# Nanobody substitutions against a Hyphomicrobiales CSD domain-containing protein

The target is a CSD domain-containing protein from Hyphomicrobiales.

Target sequence: MTVTGTVAWLDLTKQFGFVALSNGYGDAFLHMSVLKEAGYVWLPRGTKVRVRIEQERGKQRVAEVLEIDTSTARPGENEPIQRKPKT

Starting nanobody, numbered sequentially: EVQLQASGGGLVQAGGSLRLSCAASRSIFNLPFLGWYRQAPGKQRELVASIIEDDITNYPDSVKGRFAISRDNAENTVYLQMNSLKPEDTAVYYCNTVNRRGREFWGQGTQVTVSS

Backbone model:
């Protein structure tokens, strides 16, 4: 299922957080490894995203981050941290 | 909203084993993070084991292969199995959880002392 949402919180030390989903779909677990596949190592709270959701054992999780609206990030404050590519 | 009670610490010889327990006051089924930390005198608290969303485990290299975190949802208990213990593992061990809103809860510590 593909749905839009906003980053509710991310914890860099514990490497996970949650996305608040649109249209009453609740929240979805987001592991940092999935975010890294989309080219980022961190997103600030409130960042708008489009995600593919899978359900496992009655729990929703982000399987893929499809789009990230970086226009909600402010330079020098809560800026998304992009993954550095290999040389 | 979650009370945690850690137990199972004690004195053990190097090479020995201990299992720590952390009983929760509420169901742990929906807690996205269950973890064990330790703090030795003069050092910062460090993560030694975690299980995230029932399937992602994490261990620092210092304990990898020797420590195992597990959960028993029916008993609302988190365990830390510690094998091949070393004097460097001597510390106060704390259990920790984070709820879906990102709020942390900590147990009281249990002392583990590994003699050479």
């Amino acid at each position: 299922m593909t749905v839009t949402g906003t980053v509710a919180w991310l914890d860099l030390t514990k490497q996970f957080g949650f996305v608040a989903l649109s249209n009453g779909y609740g929240d979805a677990f987001l592991h940092m490894s999935v975010l890294k596949e989309a080219g980022y190592v961190w997103l600030p709270r409130g960042t708008k995203v489009r995600v593919r959701i899978e359900q496992e054992r009655g729990k929703q999780r982000v399987a893929e981050v499809l789009e990230i609206d970086t226009s909600t990030a402010r330079p020098g404050e809560n800026e998304p941290i992009q993954r550095k590519p290999k040389t | 909203e979650v009370q945690l009670q850690a137990s199972g610490g004690g004195l053990v010889q190097a090479g020995g084993s201990l299992r720590l327990s952390c009983a929760a006051s509420r169901s742990i089924f929906n807690l996205p993070f269950l973890g064990w930390y330790r703090q030795a005198p003069g050092k910062q608290r460090e993560l030694v084991a975690s299980i995230i969303e029932d399937d992602i485990t994490n261990y620092p290299d210092s304990v990898k292969g020797r420590f195992a975190i597990s959960r028993d949802n029916a008993e609302n208990t988190v365990y830390l199995q510690m094998n091949s213990l070393k004097p460097e593992d001597t510390a106060v061990y704390y259990c920790n959880t984070v709820n879906r809103r990102g709020r942390e809860f900590w147990g009281q510590g249990t002392q583990v002392t590994v003699s050479s």

All structures and outcomes here are model predictions, and none has been measured experimentally.

## Trial 1: p.Glu53Leu

For p.Glu53Leu, predicted binding is about unchanged relative to the template (the best design so far, initially the starting nanobody). In CDR2, leucine rests on target Phe29 as glutamate does, but the backbone hydrogen bond to target Arg61 disappears, apparently at little cost. The template keeps Glu53.

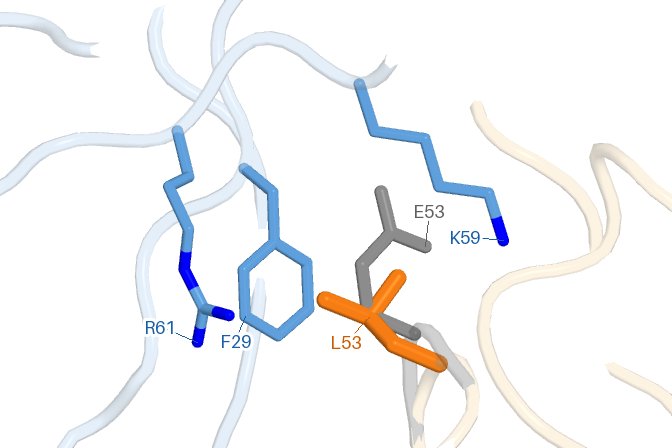
p.Glu53Leu with target Phe29, Lys59 and Arg61, showing the old side chain in gray, the new in orange and the target's residues in blue. Each close-up shows one of several predicted models, with close polar atoms joined by dashes; only those that persist from model to model count as bonds in the text.

## Trial 2: p.Phe29Tyr

With p.Phe29Tyr, predicted binding improves. This CDR1 residue keeps its packing and backbone hydrogen bond with target Lys59, and gains a hydrogen bond to the backbone of target Arg57. The added hydroxyl probably anchors an already well-placed ring. Tyr29 joins the template.

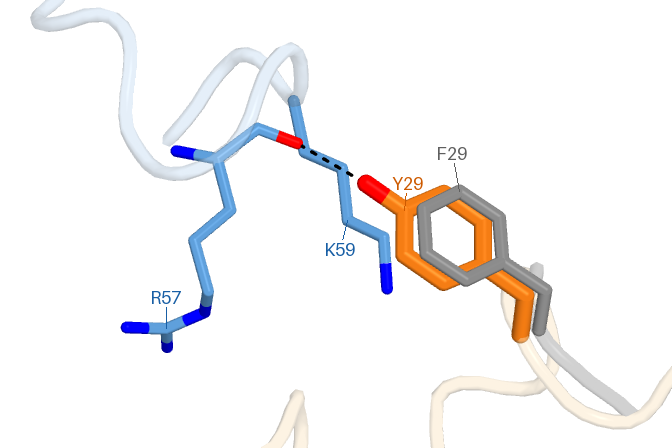
p.Phe29Tyr with target Arg57 and Lys59.

## Trial 3: p.Tyr29Asn

The substitution p.Tyr29Asn is expected to make the binder less potent. Asparagine retains only the backbone bond to target Lys59, and seems too short to lie along that lysine or reach target Arg57. New packing elsewhere, on target Arg61 and Trp9, does not compensate. Tyr29 stays.

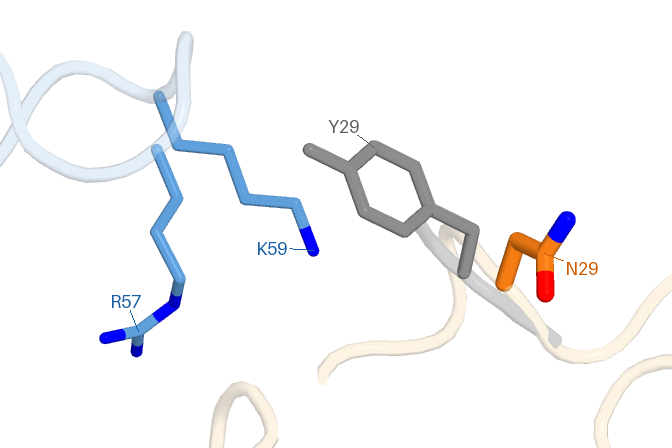
p.Tyr29Asn with target Arg57 and Lys59.

## Trial 4: p.Asp54Val and p.Arg100Ser

The change is p.Asp54Val with p.Arg100Ser, and the modelled hold on the target is much looser. In CDR2, Val54 merely touches target Arg57, where aspartate forms salt bridges with Arg57 and Lys59. In CDR3, Ser100 loses the bridge to target Asp27. Binder Asp55 also loses its bridge to target Arg61. Lost charge pairing is the likely cause, and neither substitution is kept.

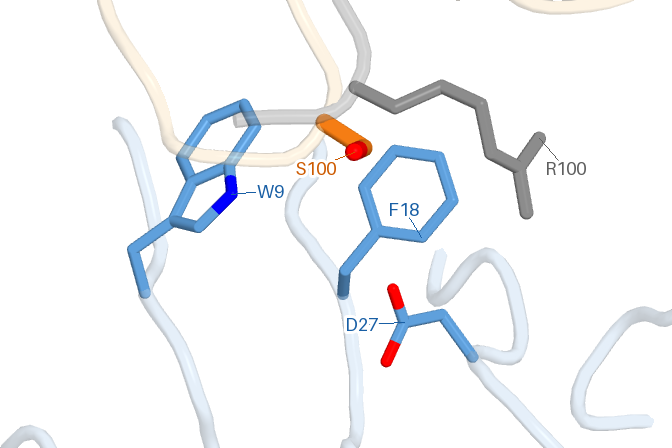
p.Arg100Ser with target Trp9, Phe18 and Asp27.

## Trial 5: p.Arg100Ile

If the binder acquires p.Arg100Ile, the complex is predicted to be far less stable. Isoleucine preserves the backbone hydrogen bond to target Trp9 and the packing on Phe18, but cannot pair with Asp27. Binder Val98 also leaves target Phe16. Hydrophobic contact appears to be no replacement for arginine's salt bridge, so Arg100 stays.

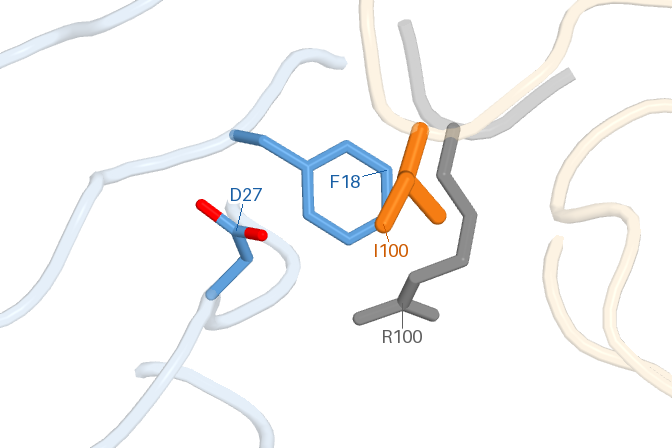
p.Arg100Ile with target Phe18 and Asp27.

## Trial 6: p.Phe33Tyr and p.Asp55Trp

As a result of p.Phe33Tyr and p.Asp55Trp, predicted affinity is essentially neither gained nor lost. In CDR1, Tyr33 still contacts target Lys14 and Phe16. In CDR2, Trp55 gives up salt bridges to target Arg57 and Arg61, escapes repulsion from Glu56, and spreads over Phe29, Glu56, Lys59 and Arg61. Binder Glu53 gains a bridge to target Lys59, while framework Tyr37 loses its hydrogen bond to target Lys14. These exchanges may cancel, and the template stands.

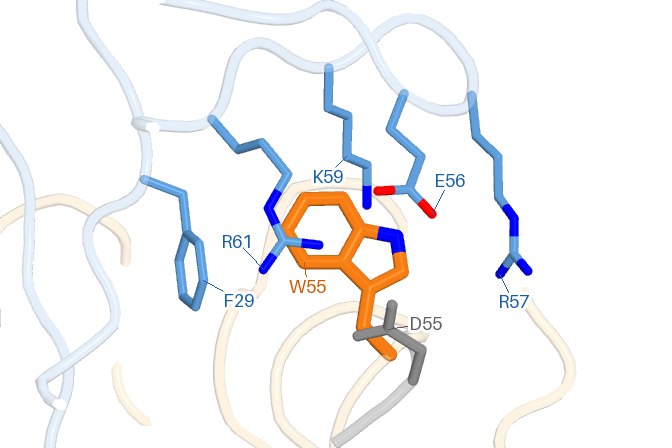
p.Asp55Trp with target Phe29, Glu56, Arg57, Lys59 and Arg61.

## Trial 7: p.Gly102Arg

For p.Gly102Arg, computed binding improves on the template. The CDR3 glycine only grazes target Trp9, whereas arginine lies against Trp9 and Asp11 and forms a salt bridge with the latter. Here this seems to outweigh two lost contacts, binder Tyr37 with target Lys14 and binder Val98 with target Phe16. Arg102 is carried forward.

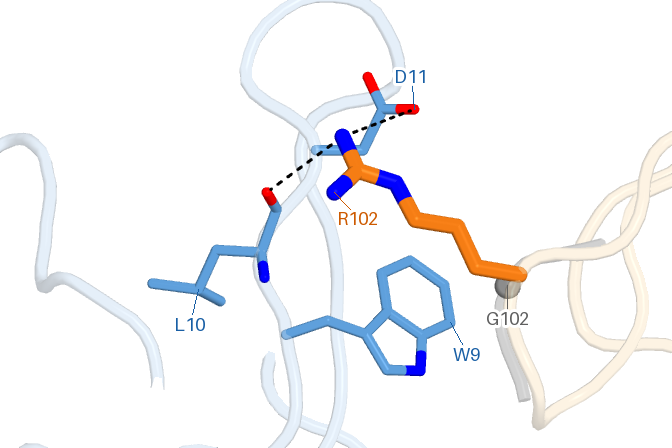
p.Gly102Arg with target Trp9, Leu10 and Asp11.

## Trial 8: p.Arg102Thr

With p.Arg102Thr, predicted binding weakens sharply, and the binder cannot be placed reliably. Losing arginine's contacts with target Trp9 and Asp11 is an incomplete explanation, since glycine largely lacks them too. The branched threonine may suit the loop's shape poorly. Arg102 stays.

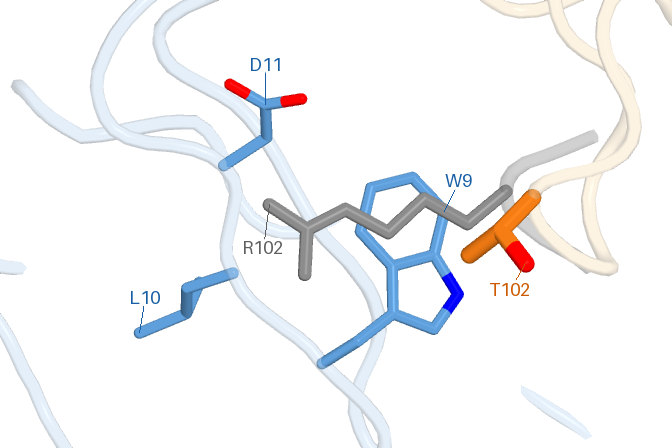
p.Arg102Thr with target Trp9, Leu10 and Asp11.

## Trial 9: p.Pro32Asn and p.Phe33Ile

Together, p.Pro32Asn and p.Phe33Ile are expected to make the binder far less potent. In the template's CDR1, Pro32 sits on target Phe16 and Phe18, and Phe33 on target Lys14 and Phe16. The variant has no dependable binding geometry, perhaps because removing both rings disrupts the fit to this aromatic patch. Neither substitution is kept.

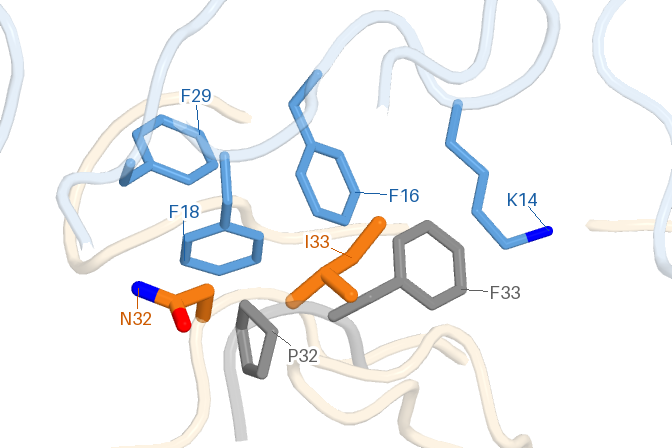
p.Pro32Asn and p.Phe33Ile with target Lys14, Phe16, Phe18 and Phe29.

## Trial 10: p.Ile56Met

The change is p.Ile56Met, and the modelled hold is neither appreciably tighter nor looser. Both side chains lean on target His31 from CDR2, suggesting that this site accepts either hydrophobic shape. The template keeps Ile56.

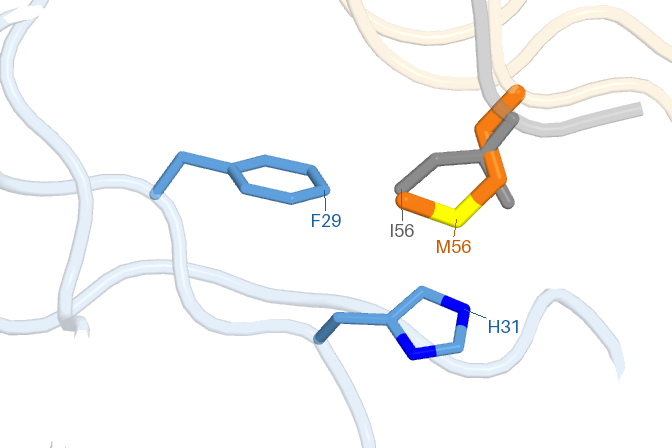
p.Ile56Met with target Phe29 and His31.

## Trial 11: p.Tyr29Trp and p.Phe33Ser

If the binder acquires p.Tyr29Trp and p.Phe33Ser, the complex is predicted to be less stable. Trp29 keeps both interactions with target Lys59 but lacks tyrosine's hydrogen bond to Arg57. Ser33 touches target Phe16 but no longer Lys14. Either loss could be responsible, and the template stands.

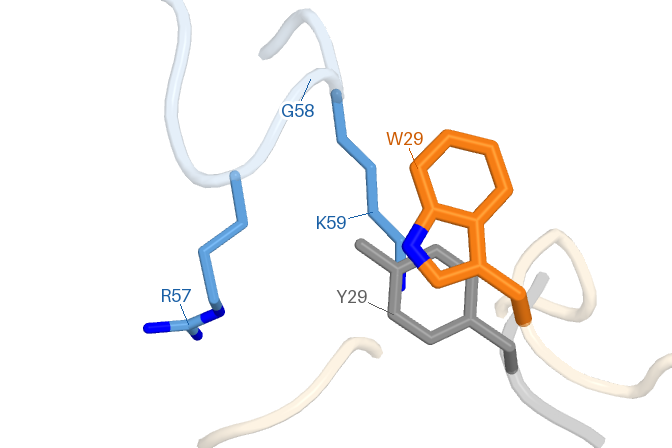
p.Tyr29Trp with target Arg57, Gly58 and Lys59.

## Trial 12: p.Phe33Leu and p.Ile52Asn

As a result of p.Phe33Leu and p.Ile52Asn, much predicted affinity is lost. The template's Phe33 covers target Lys14 and Phe16, while Ile52 in CDR2 meets target Phe16 and Phe29. The variant's placement is too uncertain to assign contacts, but a smaller residue and a polar one plausibly weaken the hydrophobic cover around Phe16. Neither is kept.

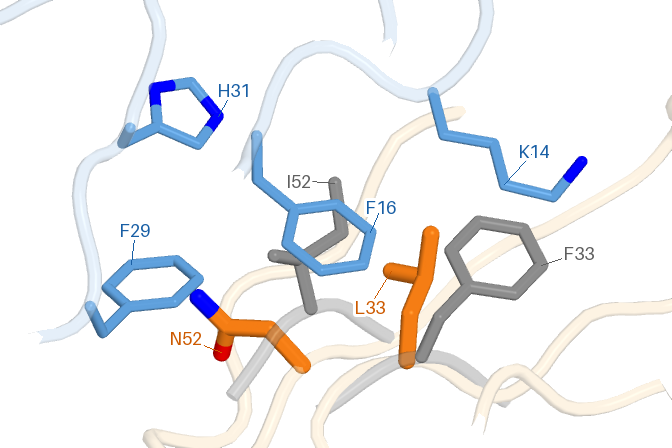
p.Phe33Leu and p.Ile52Asn, overlaid on the template's pose, with target Lys14, Phe16, Phe29 and His31.

## Trial 13: p.Phe33Trp and p.Thr57Leu

For p.Phe33Trp with p.Thr57Leu, predicted binding improves. Trp33 meets the same target residues, Lys14 and Phe16, and its larger ring may cover them more fully. Binder position 57 in CDR2 has no consistent target contact before or after. The contacts do not settle which substitution helps, and both enter the template.

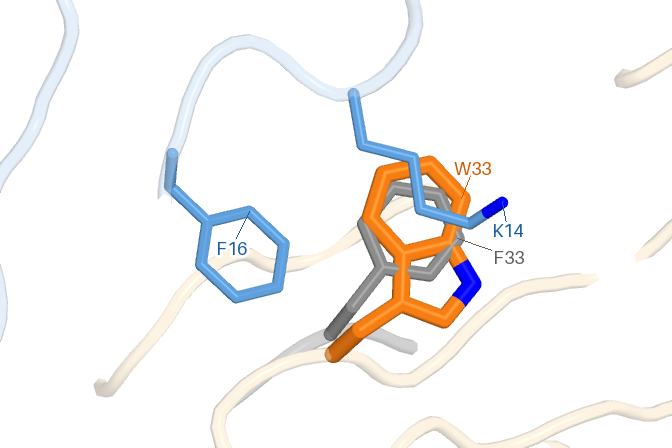
p.Phe33Trp with target Lys14 and Phe16.

## Trial 14: p.Ile52Trp and p.Arg102Gln

With p.Ile52Trp and p.Arg102Gln, computed binding holds about steady. Trp52 keeps target Phe16 and Phe29, adds packing on Lys14 and His31, and hydrogen-bonds to the Lys14 backbone. Gln102 retains target Trp9 but loses Asp11. Binder Tyr37 and Val98 regain target Lys14 and Phe16, respectively. Gains may offset losses, and the template stands.

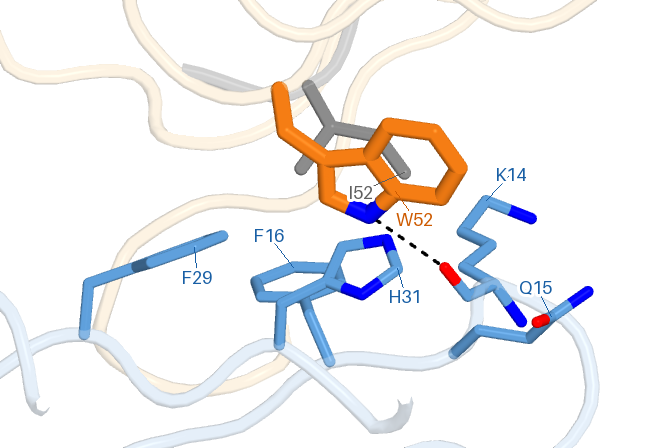
p.Ile52Trp with target Lys14, Gln15, Phe16, Phe29 and His31.

## Trial 15: p.Pro32Tyr

The substitution p.Pro32Tyr is expected to make the binder less potent. Tyrosine keeps target Phe18 and reaches Phe29 and Lys59, but gives up Phe16, as does binder Ile52. The bulkier ring seems to displace the binder from a surface that compact proline fits well. Pro32 stays.

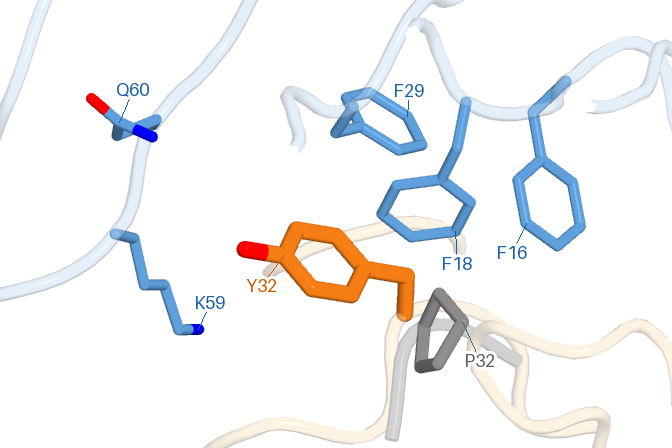
p.Pro32Tyr with target Phe16, Phe18, Phe29, Lys59 and Gln60.

## Trial 16: p.Arg101Ser

The change is p.Arg101Ser, and the modelled hold is about as tight as before. Either residue only brushes target Trp9, so this CDR3 side chain probably contributes little. The template keeps Arg101.

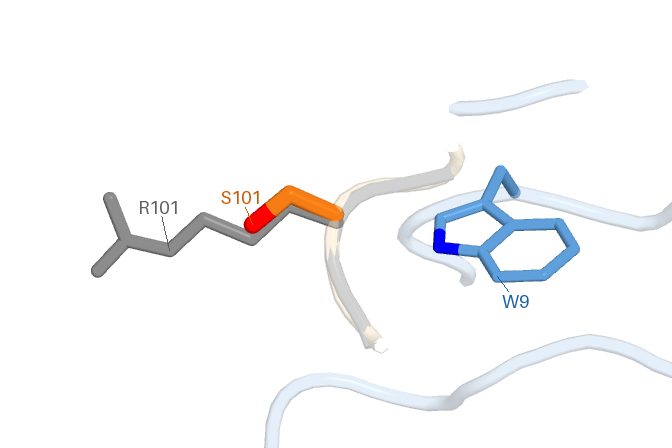
p.Arg101Ser with target Trp9.

## Trial 17: p.Arg100Lys and p.Arg102Gly

If the binder acquires p.Arg100Lys and p.Arg102Gly, the complex is predicted to be less stable. Lys100 keeps target Trp9 and Phe18 but, despite its charge, misses Asp27. Gly102 loses the bridge to target Asp11 and scarcely reaches Trp9. Binder Glu104 also approaches the like-charged Asp11. The lost salt bridges are plausible causes, and neither substitution is kept.

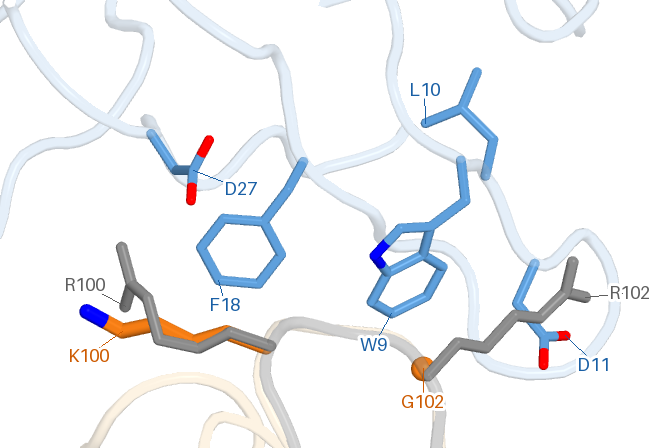
p.Arg100Lys and p.Arg102Gly with target Trp9, Leu10, Asp11, Phe18 and Asp27.

## Trial 18: p.Arg102Gly

As a result of p.Arg102Gly alone, predicted affinity hardly moves. The bridge to target Asp11 and most contact with Trp9 disappear, while binder Glu53 and Val98 regain target Arg61 and Phe16, respectively, perhaps compensating. Arginine's earlier advantage thus seems to depend on the surrounding sequence, and the loss in trial 17 points mainly to Lys100. The template keeps Arg102.

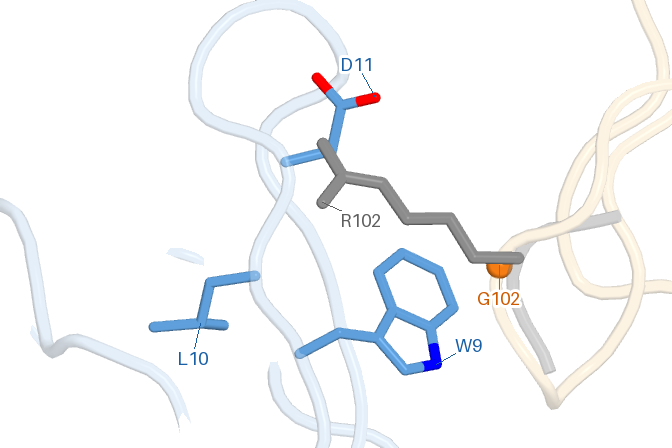
p.Arg102Gly with target Trp9, Leu10 and Asp11.

## The resulting design

The best design is the template from trial 13, carrying p.Phe29Tyr, p.Phe33Trp, p.Thr57Leu and p.Gly102Arg. It is predicted to bind far better than the starting nanobody, with moderate confidence in the modelled interface.

Final sequence: EVQLQASGGGLVQAGGSLRLSCAASRSIYNLPWLGWYRQAPGKQRELVASIIEDDILNYPDSVKGRFAISRDNAENTVYLQMNSLKPEDTAVYYCNTVNRRRREFWGQGTQVTVSS

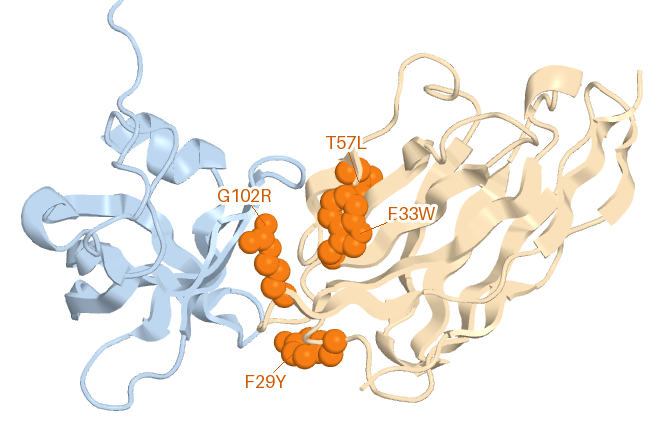
The final complex, with the target in pale blue, the binder in pale orange and side chains that differ from the start as orange spheres.

## What this target wants from a binder

The predictions favor hydrophobic cover for target Phe16, Phe18 and Phe29: a compact proline at binder position 32, an aromatic ring at 33 and a hydrophobic residue at 52. The preferences at 33 and 52 rest on paired substitutions only. At binder position 29, they favor tyrosine, which both lies along target Lys59 and bonds to the Arg57 backbone.

Around this patch, the predictions favor complementary charges, above all binder Arg100 against target Asp27. Binder Asp54 pairs with target Arg57 and Lys59, and binder Glu104 with target Lys14, though neither is tested alone. Binder Arg102 against target Asp11 helps in one background and is dispensable in another. Binder positions 53, 56 and 101 tolerate the alternatives tried.

The predictions disfavor replacing Arg100, probably even with lysine, and placing asparagine at 29, tyrosine at 32 or threonine at 102. Every variant without an aromatic ring at 33 also fares worse, though always alongside a second substitution.